Researcher: The target is 2-hydroxychromene-2-carboxylate isomerase from Alphaproteobacteria, and the binder is a 117-residue nanobody.

Target sequence: MSNPVLFYFDFSSPYGYFAAQKIDETVADFGRRVTWKPIMLGAAMKETGNVLLVDQPIKGDYCRRDWNRLARYMEVPWTMPDKFPIATLAAARAFYWLDDGDPALARKFADAAFHAYFGEGTDITEAETVADIAEPLGVDRDALLTAVQDPAIKERLKIETTQALEAGVFGSPFVIIDGEPFWGSDRLWMIRRWLKSGGW

Starting nanobody, our first reference: QVQLAESGGGLVQPGGSLRLSCSASGGFSGFFILGWYRQAPGKQRELVASILNNPKGFTNYADSVKGRFTISRDNVEKRVYLEMNNLKPEDTAVYYCNAVRNLKHYWGQGTQVTVSS

Predicted starting complex, target first:
Amino acid sequence: MSNPVLFYFDFSSPYGYFAAQKIDETVADFGRRVTWKPIMLGAAMKETGNVLLVDQPIKGDYCRRDWNRLARYMEVPWTMPDKFPIATLAAARAFYWLDDGDPALARKFADAAFHAYFGEGTDITEAETVADIAEPLGVDRDALLTAVQDPAIKERLKIETTQALEAGVFGSPFVIIDGEPFWGSDRLWMIRRWLKSGGW
Amino acid sequence: QVQLAESGGGLVQPGGSLRLSCSASGGFSGFFILGWYRQAPGKQRELVASILNNPKGFTNYADSVKGRFTISRDNVEKRVYLEMNNLKPEDTAVYYCNAVRNLKHYWGQGTQVTVSS
């Protein structure tokens, strides 16, 4: 049986964006591959009763400060979107549609979608915008627009989100390695040490 | 106002090589996707190659050019390149530099590449 590294994230998650910058390289030295799994965090939060940190008075102010300094430290583009959070159904569906046919292309798309939203501040809610993001990557625009309305693709996203909840995923980013959960972009150093040592 | 300028086009024999270059006024900082498109007479403009302008630097190529063309960028010289090897008559087209920022496409004026049969 394969021992996958599962990377659960919501495209509308700032810490998901930061983890996405580093997760593949974090595990690469240990001969492991990352399976990227966008989920609908809103559904996960409703199920657990959690409140977004950004919506809490004092914690929200801390998060905005933390995102800014993390972007500076990591030297990644960062533009806080005017609309935040947003429903990322179209982006997540596009990911799974691409992933069924070409996982490498799906990975490139996820990079581009994260960049559009948190790198440039572009609202990525609409399927037309998702198609605009994917087209320069060689993705057929009309095929993507059709696919995100396909009931099978819609069902795939629902199944993946439900399976994440059943595995104990309660937020984004969330990494599962050999059954061991790591929540937050501030756990990548620990993931690296965990893989190096075999655990503790 | 961003202006893109291509150079390096010309006439070449089949099997030959060319290197296209593109510059942007103010450089490419802030553009997320850099690329090359081409348009043959009577055909629609098509993507030839693209590169993500981030540390990962992911590239994509049209099937017709895979293994023959290489896109690259140089942040010091502030240029995007398309190295074209083993050129074929069907590669004859006007080649356009493209840069994308905030999902808006910026285009150069194009440079003619002609591969004589």
């Amino acid at each position: 049986m394969s021992n996958p590294v599962l990377f659960y994230f919501d495209f509308s998650s700032p810490y998901g964006y930061f983890a996405a910058q580093k997760i593949d390289e974090t595990v690469a030295d240990f001969g492991r591959r990352v399976t990227w799994k966008p989920i609908m965090l809103g559904a996960a939060m409703k199920e657990t009763g959690n409140v977004l940190l950004v919506d809490q008075p004092i914690k929200g102010d801390y998060c905005r400060r933390d995102w800014n300094r993390l972007a500076r430290y990591m030297e990644v583009p960062w533009t806080m979107p005017d609309k935040f959070p947003i429903a990322t159904l179209a982006a997540a569906r596009a990911f799974y549609w691409l992933d069924d046919g070409d996982p490498a292309l799906a990975r490139k798309f996820a990079d581009a979608a994260f960049h559009a939203y948190f790198g440039e501040g572009t609202d990525i809610t609409e399927a037309e915008t998702v198609a605009d993001i994917a087209e320069p990557l060689g993705v057929d625009r009309d095929a993507l627009l059709t696919a995100v309305q396909d009931p099978a693709i819609k069902e795939r996203l629902k199944i993946e989100t439900t399976q994440a909840l059943e595995a104990g995923v309660f937020g984004s980013p969330f990494v599962i390695i050999d059954g061991e959960p790591f929540w937050g972009s501030d756990r990548l150093w620990m993931i690296r040490r965990w893989l190096k040592s075999g655990g503790w | 106002q961003v202006q893109l300028a291509e150079s390096g086009g010309g006439l070449v024999q089949p099997g030959g090589s060319l290197r296209l270059s593109c510059s942007a006024s103010g450089g490419f900082s802030g553009f997320f996707i850099l690329g090359w498109y081409r348009q043959a007479p009577g055909k629609q403009r098509e993507l030839v190659a693209s590169i993500l302008n981030n540390p990962k630097g992911f590239t994509n190529y049209a099937d017709s050019v895979k293994g023959r063309f290489t896109i690259s960028r140089d942040n010091v010289e502030k240029r995007v390149y398309l190295e074209m090897n083993n050129l074929k008559p069907e590669d004859t087209a006007v080649y356009y530099c493209n840069a994308v920022r905030n999902l808006k496409h910026y285009w150069g004026q194009g440079t003619q590449v002609t591969v004589s049969s």

Where do they meet?

Modeller: On a mostly helical target surface that includes charged Arg107, Lys108, Asp111 and Glu120 and nonpolar Ala112, Ile133, Pro136 and Leu137. Numbering is sequential along each chain, not by an antibody scheme. All structures and outcomes here come from computation, not experiment.

Researcher: The binder's Phe58, in CDR2, rests against target Lys108 and Asp111. Should F58W be considered a gain-of-binding mutant?

Modeller: Yes, it is predicted to gain binding and becomes the reference. Trp58 lies against target Arg107 and Lys108, whose long, positive side chains may suit a broader aromatic ring.

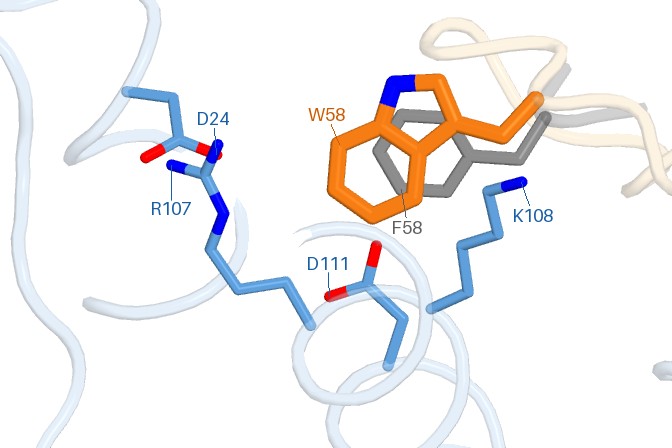
F58W near target Arg107, Lys108 and Asp111, with the old side chain gray, the new one orange and target residues blue. Throughout, dashed lines are the polar contacts of just the one model drawn; the discussion ignores those that don't recur across predictions.

Researcher: In CDR1, Phe32 touches target Asp111, Ala112 and His115. How does F32Y fare against the reference?

Modeller: It fares better in the predictions and is carried forward. Tyr32 keeps those contacts and hydrogen-bonds to the target's Asp111 and Ala112 backbone. The added hydroxyl probably outweighs a lost contact between binder His105 and target Pro136.

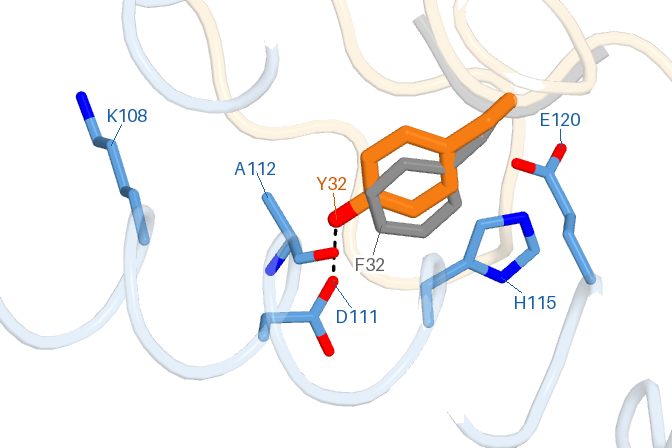
F32Y beside target Asp111, Ala112 and His115.

Researcher: Lys56 in CDR2 forms a salt bridge with target Asp111. Would K56R tighten or loosen the grip?

Modeller: Neither, by prediction, so Lys56 stays. Arginine keeps the bridge and hydrogen-bonds to target Gln21, while binder Asn54 bonds to target Asp111. These extra bonds bring no evident benefit.

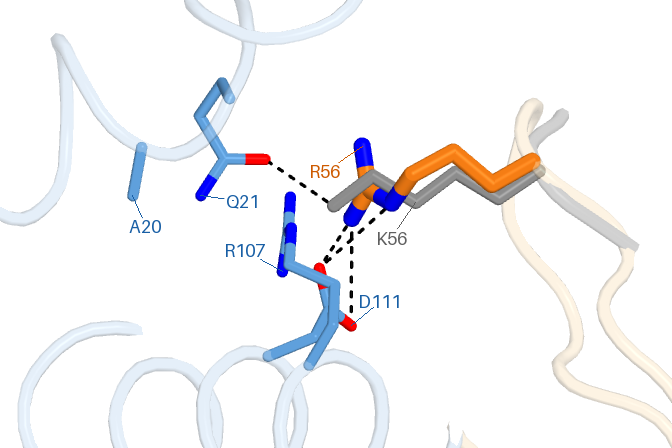
K56R with target Gln21, Arg107 and Asp111.

Researcher: Y32M replaces the binder tyrosine that contacts target Asp111, Ala112 and His115. Does it gain binding?

Modeller: No, the predicted loss is large, and Tyr32 stays. Methionine touches target His115 and Ala116 but makes neither hydrogen bond, and several other contacts rearrange. Losing both ring and hydroxyl is the likely cost.

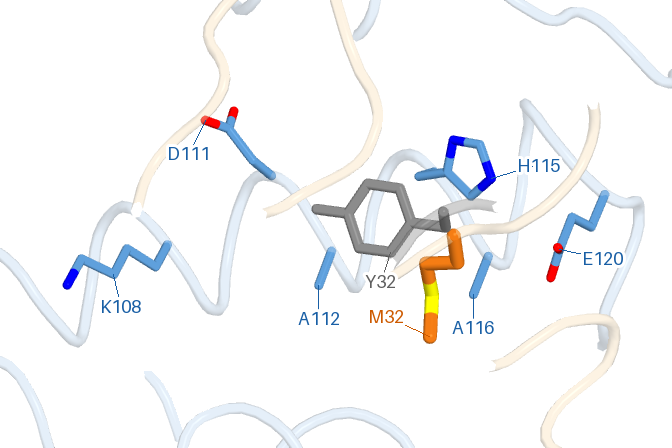
Y32M among target Asp111, Ala112, His115 and Ala116.

Researcher: Asn102 in CDR3 hydrogen-bonds through its backbone to target Glu120. How does N102G compare?

Modeller: It is predicted to fare far worse and is dropped. No reliable bound arrangement emerges, so contacts cannot explain it. Glycine may make the loop too flexible to hold that backbone in place.

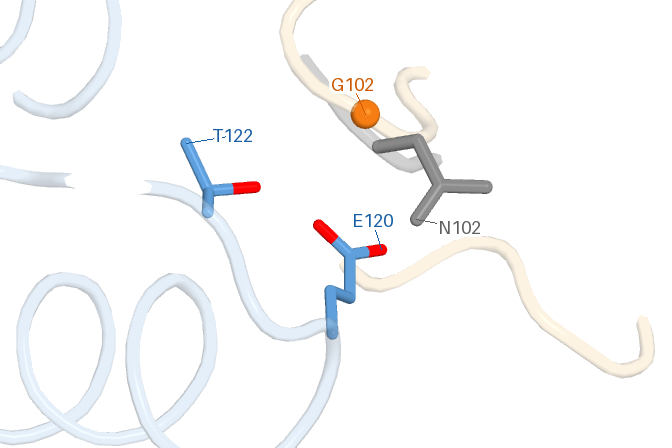
N102G near target Glu120 and Thr122.

Researcher: Binder Trp58 now lies against target Arg107, Lys108 and Asp111. Would W58N tighten or loosen the hold?

Modeller: Loosen it greatly, as modelled, so Trp58 stays. Asparagine touches only Lys108 of the three, and binder Tyr32 loses both hydrogen bonds, though some contacts appear elsewhere. A small polar group probably cannot cover this surface as a ring does.

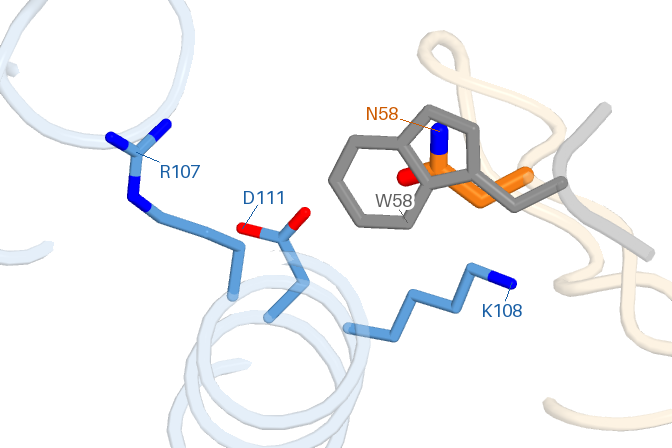
W58N beside target Arg107, Lys108 and Asp111.

Researcher: Arg101 in CDR3 only grazes target Glu120. Does R101H count as a gain?

Modeller: No, predicted binding is about unchanged, and Arg101 remains. Histidine hydrogen-bonds to that glutamate, perhaps just offsetting the loss of arginine's positive charge.

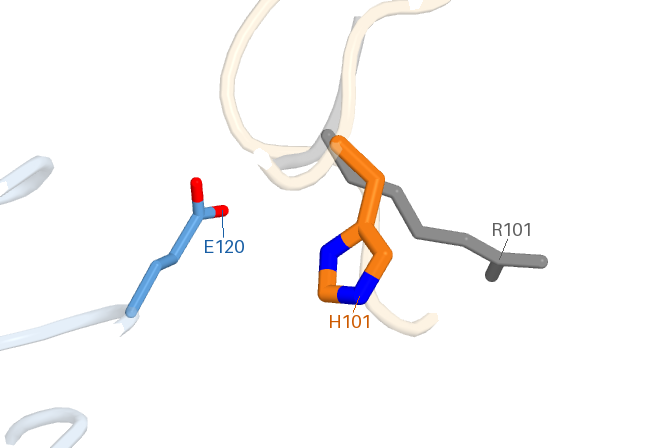
R101H next to target Glu120.

Researcher: Ile33 in CDR1 sits against target Pro136. How does the I33Y mutant fare?

Modeller: Far worse in the predictions, so Ile33 stays. Tyrosine touches target Ile133, Pro136 and Leu137 and bonds to the Ile133 backbone, but binder Tyr32 loses both hydrogen bonds. The bulkier ring seems to gain contacts at its neighbour's expense.

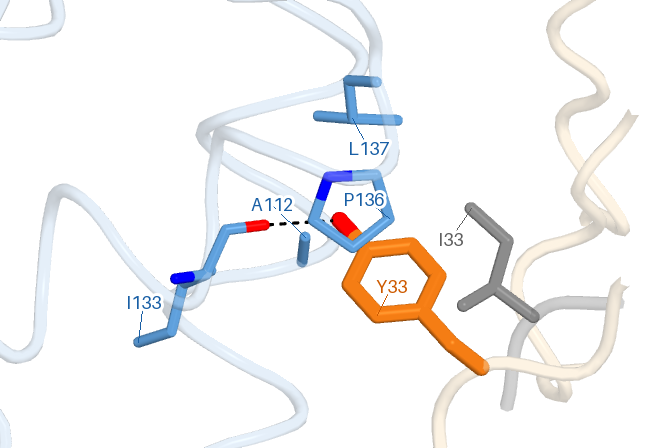
I33Y among target Ile133, Pro136 and Leu137.

Researcher: Asn54 in CDR2 makes marginal contact with target Asp111. Would N54G strengthen or weaken the grip?

Modeller: Neither is expected, and the reference stands. Glycine makes no lasting contact, while binder Tyr37 meets target Glu135. The asparagine apparently contributes little in this reference.

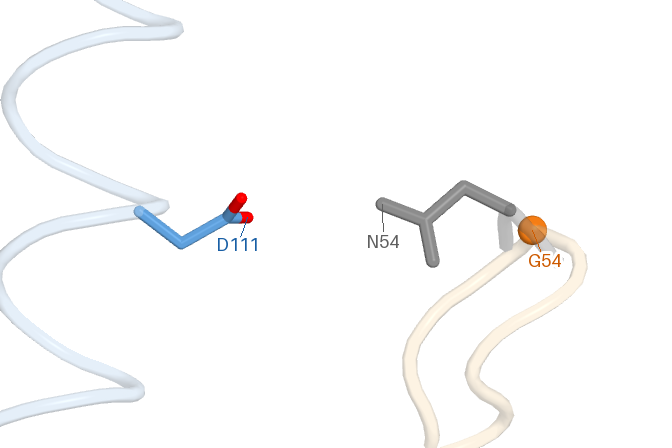
N54G near target Asp111.

Researcher: Y32K puts a positive charge where the binder's tyrosine meets target Asp111, Ala112 and His115. Is that a gain-of-binding change?

Modeller: No, it is predicted to lose heavily and is set aside. The binder cannot be placed with confidence, which suggests that a charge complementary to the aspartate is no substitute for the ring and hydroxyl.

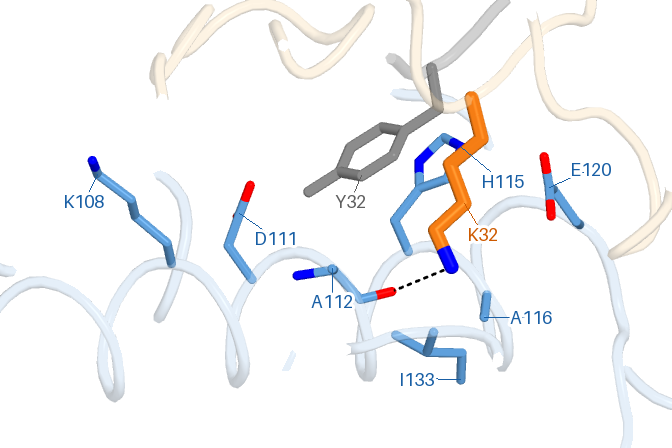
Y32K with target Asp111, Ala112, His115 and Glu120.

Researcher: Leu52 in CDR2 just brushes target Asp111 and Leu137. How does L52F compare with the reference?

Modeller: It fares better, as computed, and becomes the reference. Phe52 nestles against target Lys108, Asp111, Ala112 and Leu137. Target Asp111 also gains hydrogen bonds with binder Asn54 and, through its backbone, binder Tyr32. The ring probably fills space that leucine leaves open.

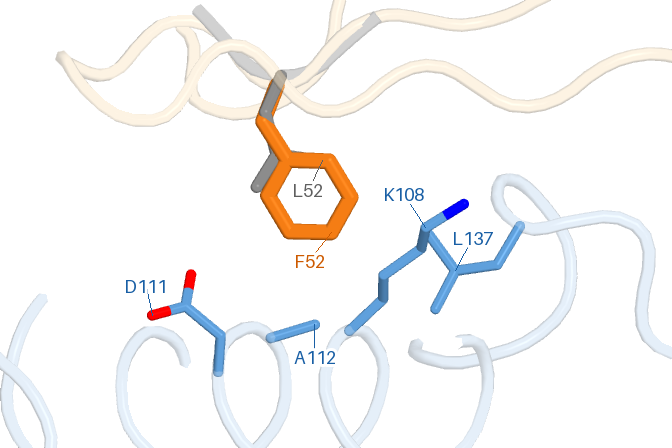
L52F among target Lys108, Asp111, Ala112 and Leu137.

Researcher: Leu103 in CDR3 contacts target Thr122 and Ile133. Would L103I tighten or loosen binding?

Modeller: Likely neither, the predictions say, so Leu103 stays. Isoleucine keeps only the threonine contact, suggesting that the other matters little.

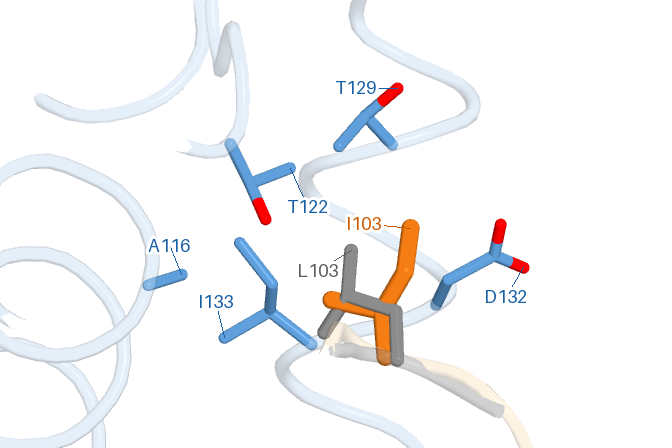
L103I near target Thr122 and Ile133.

Researcher: Val100 in CDR3 has no consistent contact with the target. Should V100I be considered a gain?

Modeller: No, it is predicted to be neutral, and Val100 remains. Isoleucine reaches target Pro136, but one extra carbon probably buries too little surface to matter.

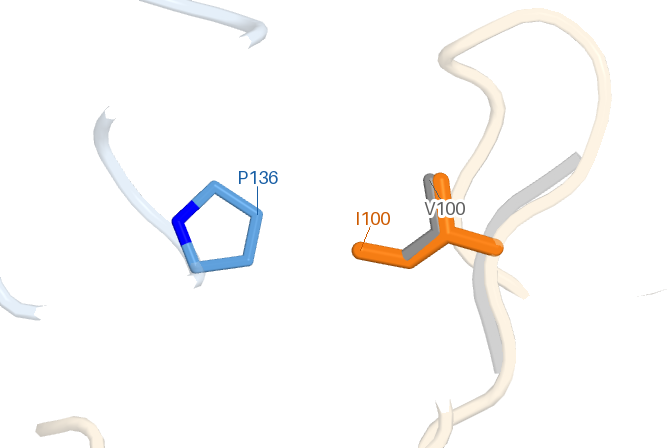
V100I beside target Pro136.

Researcher: Binder Tyr32 hydrogen-bonds to target Asp111 and Ala112 and leans on His115. How does Y32S fare?

Modeller: Worse, by prediction, so tyrosine is kept. Serine touches only target His115. Binder Lys56 gains contacts, but binder Tyr37 and Asn54 lose hydrogen bonds. The hydroxyl presumably needs the ring's reach to find its partners.

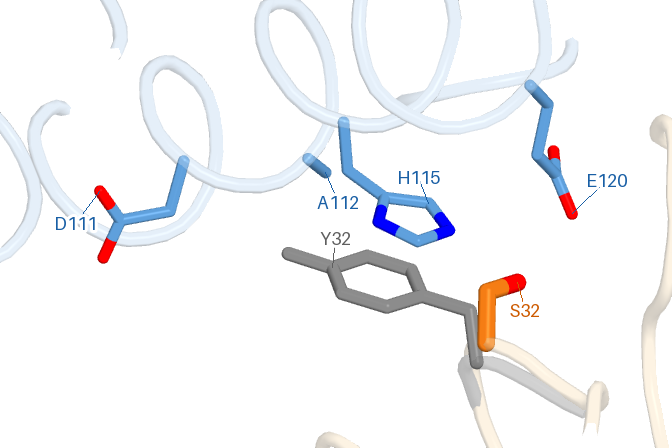
Y32S with target Asp111, Ala112 and His115.

Researcher: W58F restores the binder's original phenylalanine where tryptophan covers target Arg107, Lys108 and Asp111. Would it tighten or loosen the grip?

Modeller: Neither, as modelled, and Trp58 stays. Phenylalanine now touches all three. Tryptophan's earlier advantage may depend on context: with binder Tyr32 and Phe52 present, either ring seems sufficient.

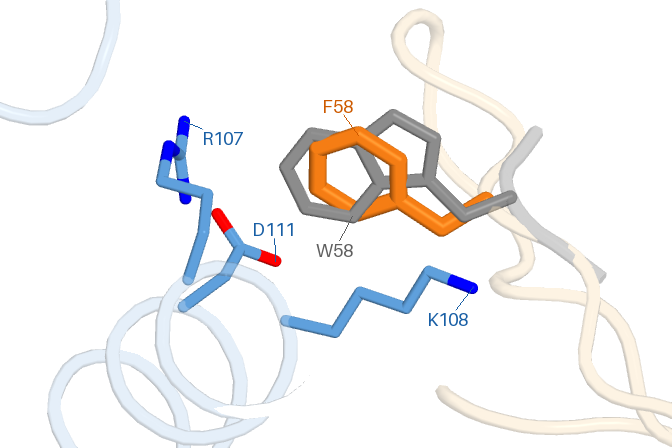
W58F against target Arg107, Lys108 and Asp111.

Researcher: Which design is best overall?

Modeller: The one combining F58W, F32Y and L52F. It is predicted to bind far better than the start, with a confidently modelled interface.

Its sequence: QVQLAESGGGLVQPGGSLRLSCSASGGFSGFYILGWYRQAPGKQRELVASIFNNPKGWTNYADSVKGRFTISRDNVEKRVYLEMNNLKPEDTAVYYCNAVRNLKHYWGQGTQVTVSS

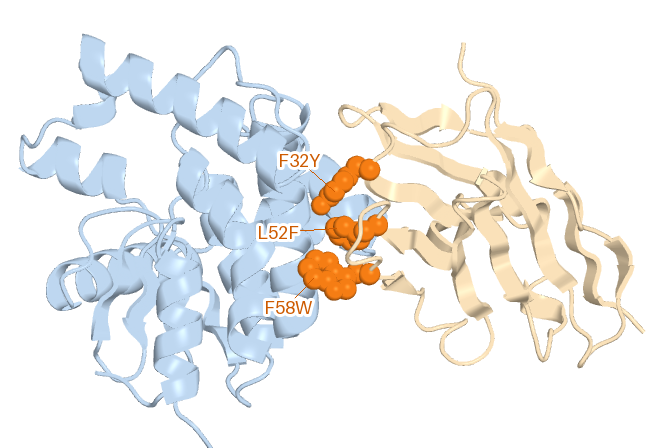
The final complex, with the target pale blue, the binder pale orange and side chains that differ from the start as orange spheres.

Researcher: What does this target want from a binder?

Modeller: The predictions favor three aromatic side chains around the target helix bearing Lys108, Asp111 and Ala112. Binder position 32 does best with tyrosine, which combines ring contacts with hydrogen bonds. Position 52 prefers phenylalanine to leucine, and 58 takes tryptophan or, once the other two are in place, phenylalanine.

They also favor keeping binder Ile33 against target Pro136, and binder Asn102 with its backbone bonded to target Glu120. The changes tried at binder positions 54, 56, 100, 101 and 103 make little predicted difference, even when they add contacts. What the predictions warn against in the binder is methionine, lysine or serine at 32, small polar asparagine at 58, bulky tyrosine at 33 and glycine at 102.